Interviewer: The target is an NAD(P)H-dependent oxidoreductase from Cyanophyceae.

Target sequence: MVHILQIDTSPRLEHSHSRMLAREFVEKWSNYHPETQIIHRDLGLNPVPYIDATWVKAKFTPPDQYTPELAETIALSDELIDEFLAAERYVISTSMYNFSIPAVLKSYIDRIVRPRRTFAVDIKGFKGFLAEAKMRIQELATDW

Starting minibinder: MKSVKVKSIDEVVKEFEELEEIAKSKIKDSKSYIIEVDGEIHFILKIYDKKDNVYAELSLIYNPEKKTKKIIVLFFSLD

Backbone model:
């Protein structure tokens, strides 16, 4: 069983070129692997809440000391982390606003980076992409 | 990110060729290359769709010591 996590970010939905190309790519990739399961995380339609004081407190509170409020915000993070870690392949469609990643993608990353669940190694691909994309955007701006 | 076991580098090469075929069916302006970083072999395809202003990068990362792979495909637009 092949699991693809497809993460879409653009708020332009059906008008987004990155979404359209990612969708067509995933469809064709699935044809090569008919056993593929696609898990879709649409951050444009269903953004992850920004981190807040409750999140910071929960992130550093031992689980046996959770209040219901802390447990609830941690449960959201656990769902995202389980989904992220379970995938075998990743397709991410995103846009750049003001030479940075969208806030919704940053909020997602903030919720999946946690002590005892994930480390920088688990998200190294995202960090590598951000550095490469920044360089490619600078090259595109220069070439034109 | 989950590492997936593979039998050999031949399996990795075949899968990268599949990814190239898929990506190039729509977008013709591309560059591909192979590099080694920290003992891992990176198969990289970069695509720029100037018409729609979309940059794409496919990375297949093979660890020959562990015989594992990781695949990340990123679509990035300036819109």

Designer: Every structure and every effect on binding here is a model's prediction, with no measurement behind it.

Interviewer: The first mutant is I71Y. The binder's Ile71, on strand 4, rests against the target's Trp29 and Arg89 and pairs its backbone with Tyr90. What happens?

Designer: It is predicted to bind far worse. No reliable bound structure emerges, so I can only infer that the tyrosine ring is too bulky for this spot. The starting design remains the parent.

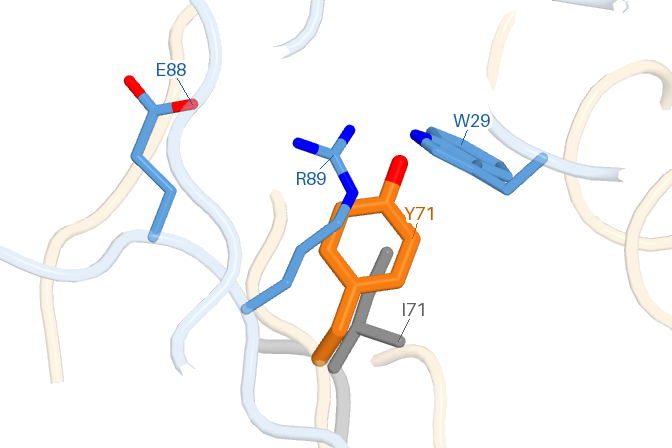
I71Y near the target's Trp29, Glu88 and Arg89, with the old side chain gray, the new one orange and target residues blue. These views use one predicted model apiece and draw its polar contacts as dashes; some don't hold up in repeat predictions, and the text doesn't count them.

Interviewer: What about K26L, in helix 1? That lysine forms a salt bridge with the target's Glu24.

Designer: Predicted affinity rises, and this becomes the parent. Leucine lies against the target's Glu24, Phe25 and Lys28. Covering the ring and the neighboring side-chain carbons probably gains more than the salt bridge supplied.

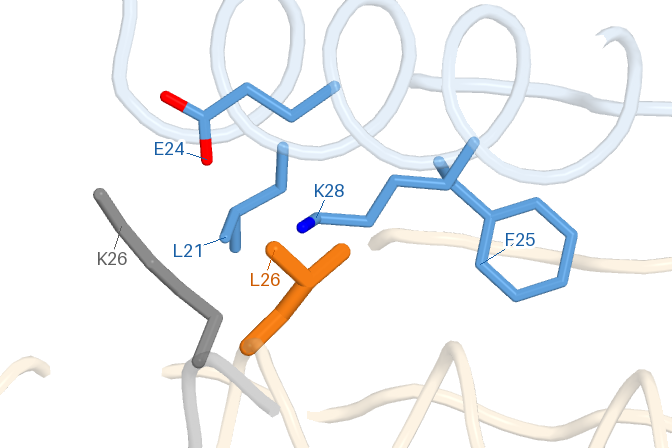
K26L with the target's Leu21, Glu24, Phe25 and Lys28.

Interviewer: L78F changes a loop residue near the binder's C-terminus that touches the target's Trp144.

Designer: The prediction is about level, so the parent stays. Phenylalanine meets the target's Ile137 and Leu140 instead, apparently trading one hydrophobic contact for a comparable one.

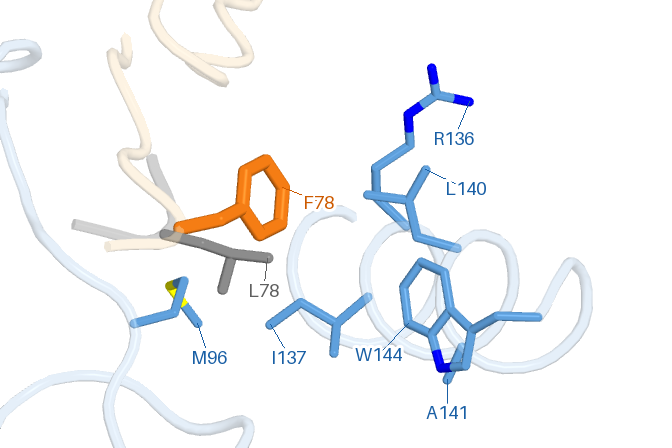
L78F with the target's Met96, Arg136, Ile137, Leu140, Ala141 and Trp144.

Interviewer: Take L19A+L74I. Leu19 in helix 1 contacts the target's Phe25 and Trp29, while Leu74 in strand 4 contacts its Ile92, Phe129 and Ala133.

Designer: The pair underperforms in silico and is dropped. Ala19 still reaches both rings, Ile74 loses Ala133, and the binder's Met1 lets go of the target's Tyr90 and Asp122. A smaller side chain at 19 or a differently branched one at 74 could loosen the fit, but I can't separate them.

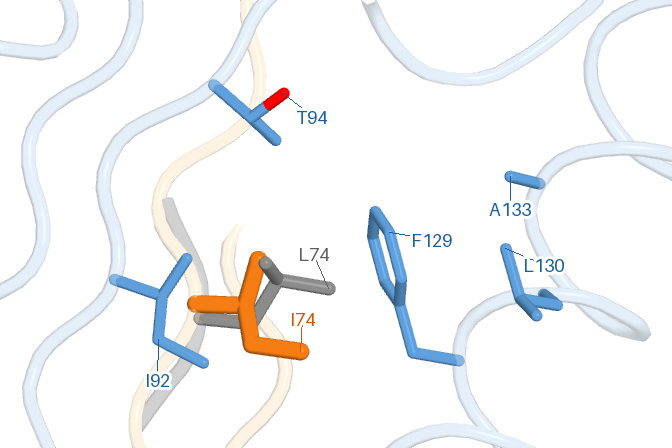
L74I with the target's Ile92, Thr94, Phe129, Leu130 and Ala133.

Interviewer: And S77N? This strand 4 serine has a backbone hydrogen bond to the target's Thr94.

Designer: Predicted binding is essentially unchanged, and serine stays. Asparagine keeps that bond and adds bonds to the target's Ser18 and the backbone of Met96. Losses elsewhere, including the salt bridge from the binder's Lys2 to the target's Glu88, may offset them.

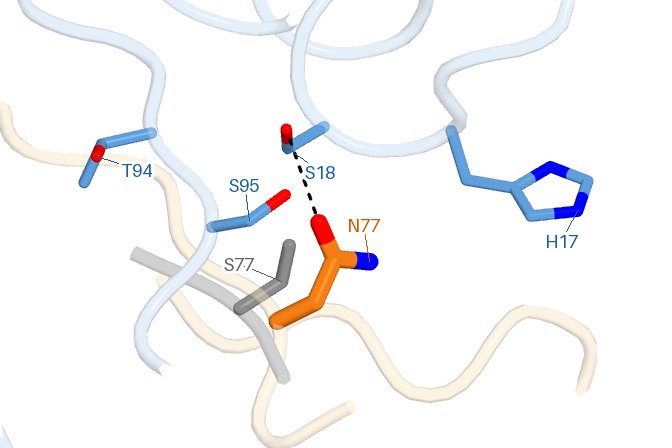
S77N with the target's His17, Ser18, Thr94 and Ser95.

Interviewer: In K46E+V73I, Lys46 on strand 2 pairs with the target's Glu132 but also sits near its positive Arg136. Val73 on strand 4 touches the target's Phe25 and Val91, with backbone bonds to Tyr90 and Ile92.

Designer: This comes out far ahead in the prediction, and both substitutions enter the parent. Glu46 forms a salt bridge with Arg136, turning repulsion into attraction, while Ile73 keeps valine's partners. The charge reversal looks the likelier cause, though this mutant alone cannot establish that.

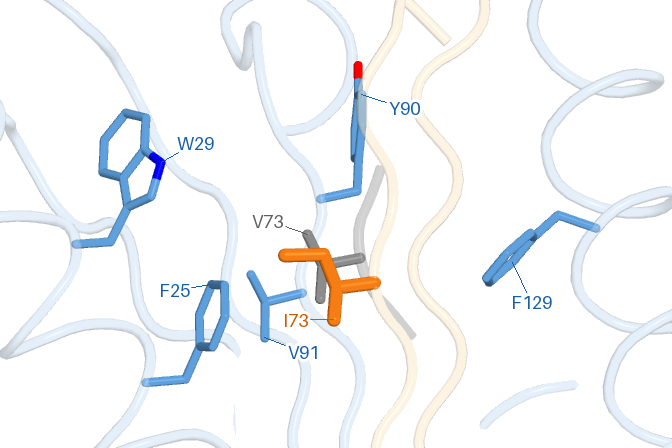
V73I with the target's Phe25, Trp29, Tyr90, Val91 and Phe129.

Interviewer: How does E15M fare? Glu15, in helix 1, makes a salt bridge with the target's Arg89.

Designer: Predicted affinity falls sharply, so glutamate stays. Methionine still touches Arg89 but cannot balance its charge. Unlike the bridge at the binder's position 26, this one seems hard to replace with nonpolar contact.

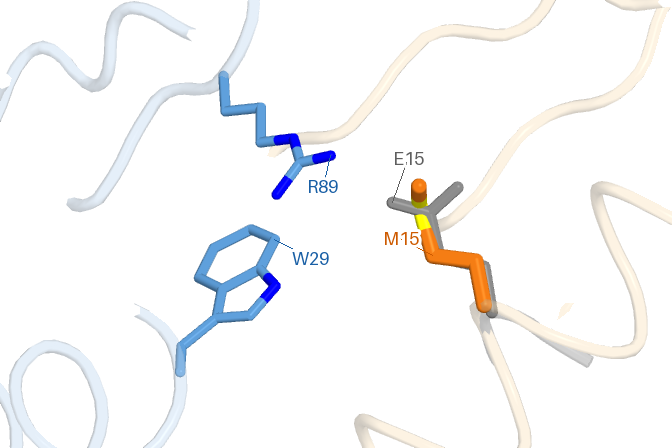
E15M with the target's Trp29 and Arg89.

Interviewer: E57M puts methionine on strand 3, where the glutamate lies against the target's Phe129 and Ala133.

Designer: It roughly ties with the parent in silico and is not kept. Methionine retains both contacts and also reaches the target's Glu132 and Arg136. Evidently, touching more residues need not improve the prediction.

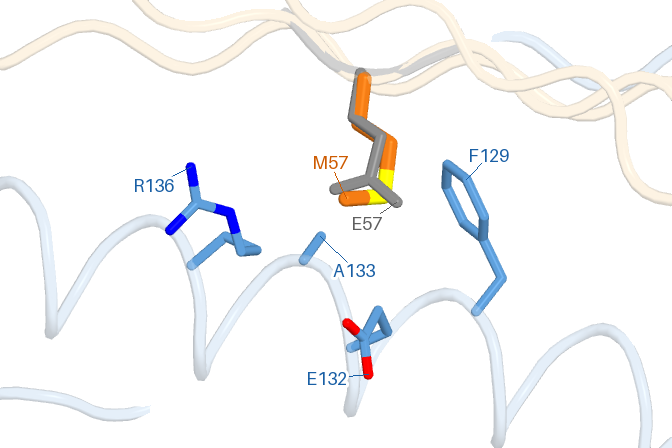
E57M with the target's Phe129, Glu132, Ala133 and Arg136.

Interviewer: D79G changes the binder's C-terminal residue. The aspartate hydrogen-bonds to the target's Arg12 and Ser16, and to the backbone of His17.

Designer: That mutant is predicted to bind worse and is set aside. Glycine makes no lasting contact with the target. Losing the polar side chain and gaining flexibility probably leaves the tail unanchored.

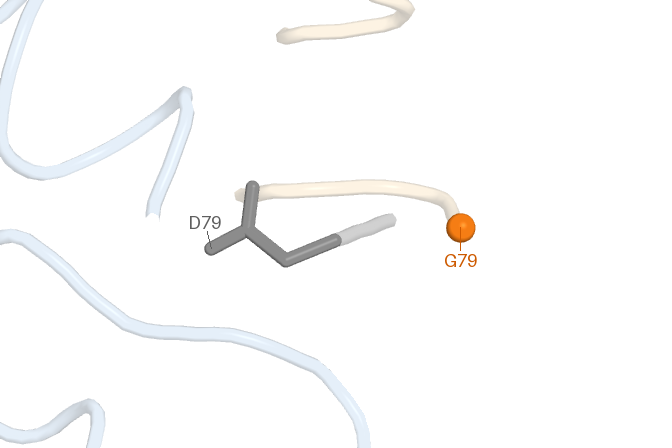
D79G, with the old binder laid onto the new pose and no target residue close enough to draw.

Interviewer: What of I47L? That strand 2 isoleucine has no consistent contact with the target.

Designer: It outperforms the parent in silico and replaces it. Leucine has no consistent contact either, although elsewhere the binder's Asn53 gains the target's Trp144. The contacts don't explain the gain; a shift in the binder's own packing is one possibility.

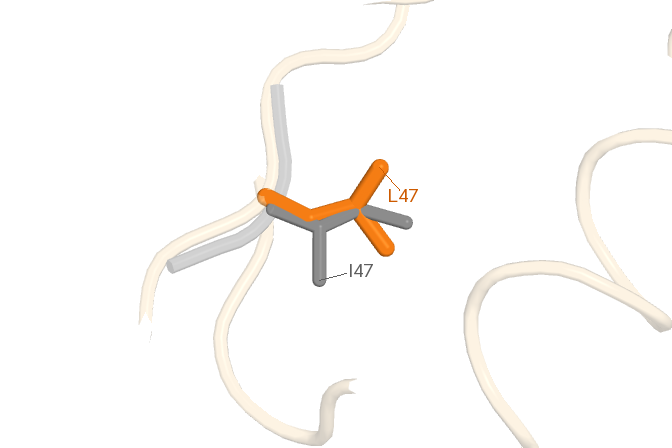
I47L, with no target residue close enough to draw.

Interviewer: I71T returns to the binder's Ile71, still against the target's Trp29 and Arg89 and backbone-paired with Tyr90.

Designer: The prediction hardly moves, and isoleucine stays. Threonine gives up Trp29 but keeps Arg89 and the backbone bond. Taken with the tyrosine result, this suggests the site accepts a compact, beta-branched residue that suits a strand, but not a large ring.

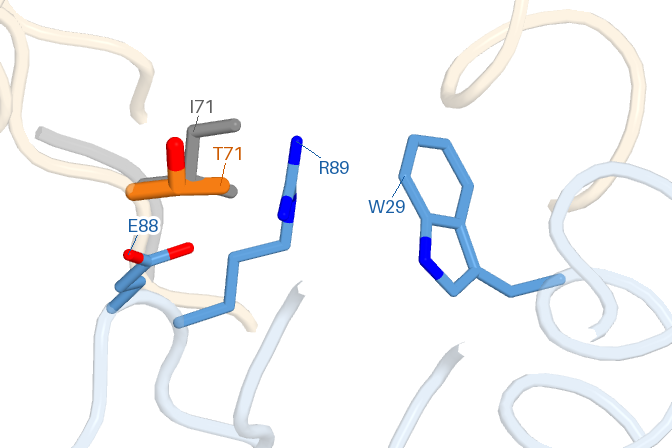
I71T with the target's Trp29, Glu88 and Arg89.

Interviewer: Consider E15S+Y55M. Glu15 has its bridge to the target's Arg89, and Tyr55 on strand 3 lies against the target's Arg136, Ile137 and Leu140.

Designer: The pair comes out far behind in the prediction, and neither is kept. Ser15 has no persistent target contact, and Met55 only grazes the target's His17 and Leu21. Given E15M, the lost salt bridge might be enough, so tyrosine's share is unknown.

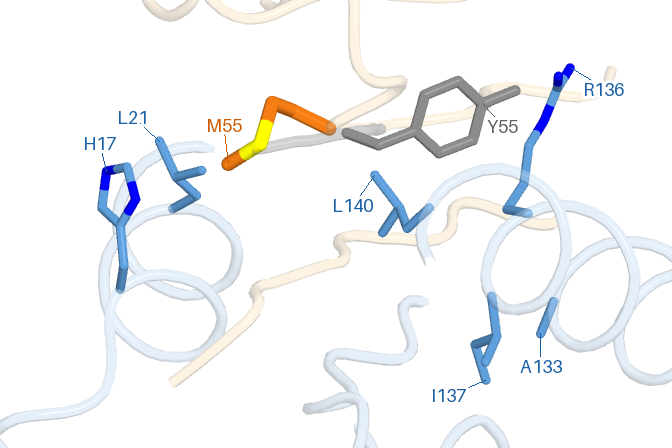
Y55M with the target's His17, Leu21, Ala133, Arg136, Ile137 and Leu140.

Interviewer: E57M comes up again, on the parent carrying Leu47. Here Glu57 touches the target's Phe129 and sits near its similarly charged Glu132.

Designer: Again predicted affinity holds about steady, and the parent stands. Methionine contacts the target's Phe129, Glu132, Ala133 and Arg136. Removing this like-charge pairing brings no clear benefit, perhaps because the repulsion is weak.

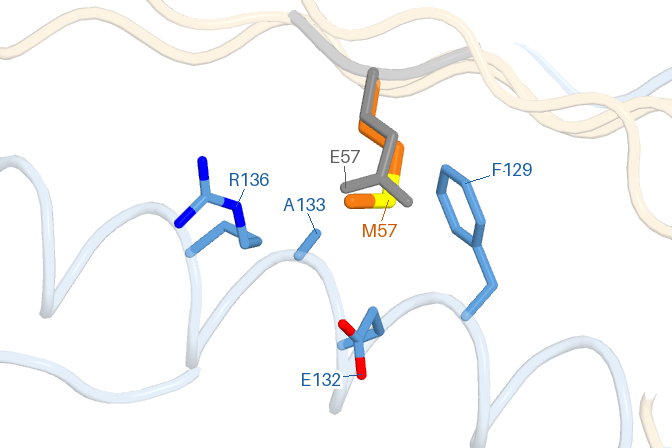
E57M with the target's Phe129, Glu132, Ala133 and Arg136.

Interviewer: What does F76L do? This strand 4 phenylalanine nestles among the target's Thr94, Ser95, Met96, Ile137 and Trp144.

Designer: Predicted affinity falls, so phenylalanine stays. Leucine keeps Thr94, Ser95 and Ile137 but misses Met96 and Trp144. The larger ring probably spans a hydrophobic space that leucine cannot fill.

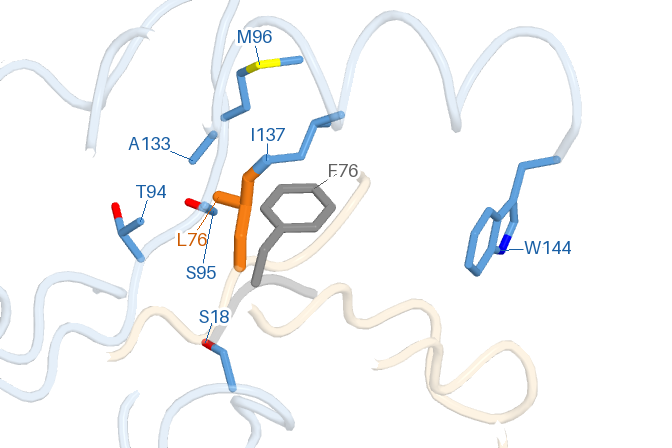
F76L with the target's Ser18, Thr94, Ser95, Met96, Ala133, Ile137 and Trp144.

Interviewer: N53V replaces the strand 3 asparagine that leans on the target's Trp144.

Designer: It underperforms in silico and is left out. Valine touches the target's Leu140 and Ala141 instead, and the binder's Phe76 also loses Trp144. As with F76L, losing hold of that tryptophan may be the cost, even though valine finds hydrophobic partners.

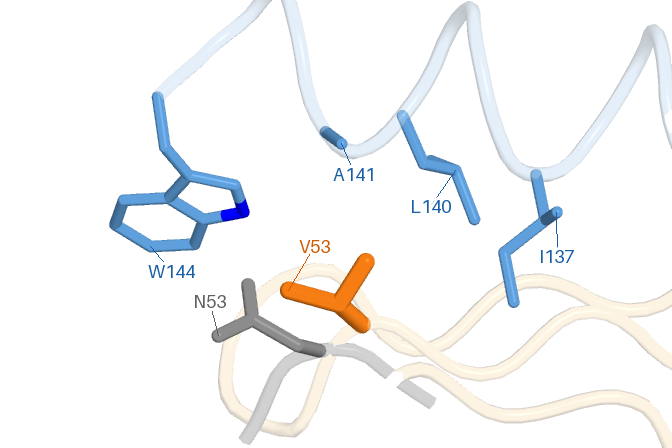
N53V with the target's Ile137, Leu140, Ala141 and Trp144.

Interviewer: How about L78F on the current parent, where Leu78 still touches the target's Trp144?

Designer: There is little predicted difference, and leucine stays. This time phenylalanine contacts the target's Ala141 and Trp144, while the binder's Phe76 loses Trp144. One ring may simply take over from the other, so losing that Phe76 contact is not always costly.

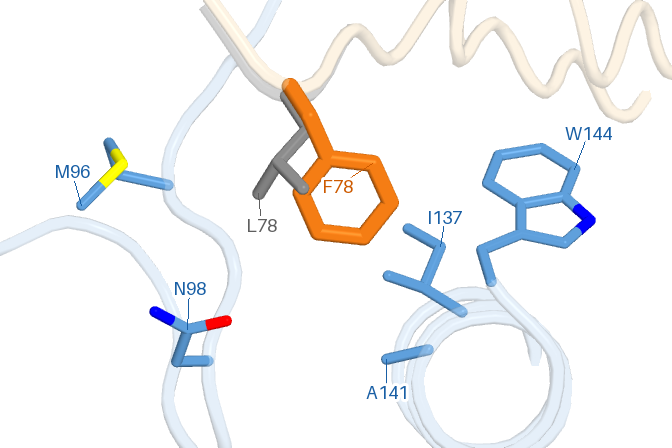
L78F with the target's Met96, Asn98, Ile137, Ala141 and Trp144.

Interviewer: I73V undoes an earlier substitution. Ile73 touches the target's Phe25, Trp29 and Val91, with backbone bonds to Tyr90 and Ile92.

Designer: It comes out about even in the prediction, so the parent keeps isoleucine. Valine loses Trp29 but holds the rest. Since the extra carbon matters little here, K46E probably supplied most of the large gain from K46E+V73I.

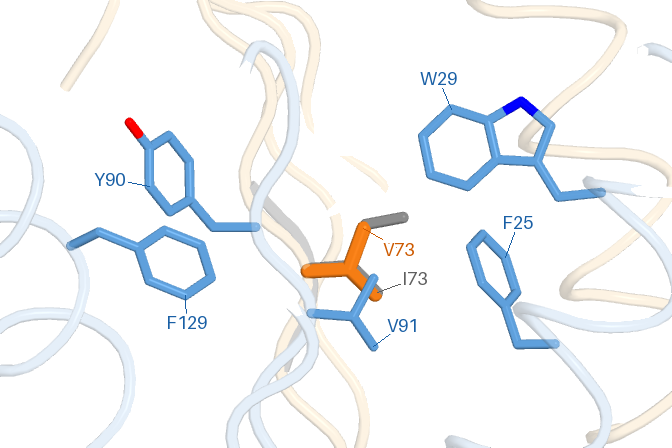
I73V with the target's Phe25, Trp29, Tyr90, Val91 and Phe129.

Interviewer: Which design is best overall?

Designer: The one carrying K26L+K46E+I47L+V73I. It is predicted to bind far better than the starting design, and its interface is modelled with confidence.

Its sequence: MKSVKVKSIDEVVKEFEELEEIAKSLIKDSKSYIIEVDGEIHFILELYDKKDNVYAELSLIYNPEKKTKKIIILFFSLD

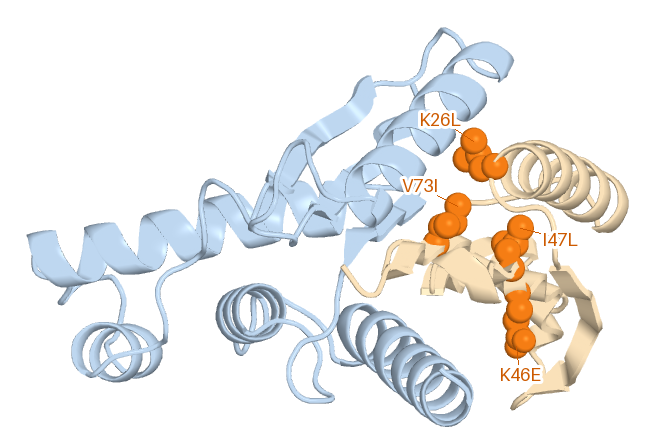
The whole final complex, with the target pale blue, the binder pale orange and the side chains that differ from the start as orange spheres.

Interviewer: What does this target want from a binder?

Designer: The predictions favor a strand, binder residues 71 to 77, that pairs its backbone with the target's Tyr90, Ile92 and Thr94. Along it, they favor compact, beta-branched side chains at 71 and 73, and phenylalanine at 76, reaching toward the target's Met96 and Trp144. Beside it, helix 1 covers the target's Phe25 and Trp29, with leucine preferred to lysine at binder position 26.

They also favor acids at binder positions 15 and 46, facing the target's Arg89 and Arg136, along with aspartate at 79 to hold the tail and asparagine at 53 against the target's Trp144. Leucine at 47 helps for reasons that remain unclear. Binder positions 57, 77 and 78 tolerate the alternatives tried, while Leu19, Tyr55 and Leu74 change only within losing pairs, so keeping them is the cautious choice.

What the predictions disfavor in the binder is a bulky ring at 71, a smaller side chain at 76, glycine at 79, valine at 53, loss of the charge at 15 and, most likely, a positive charge at 46 facing the target's Arg136.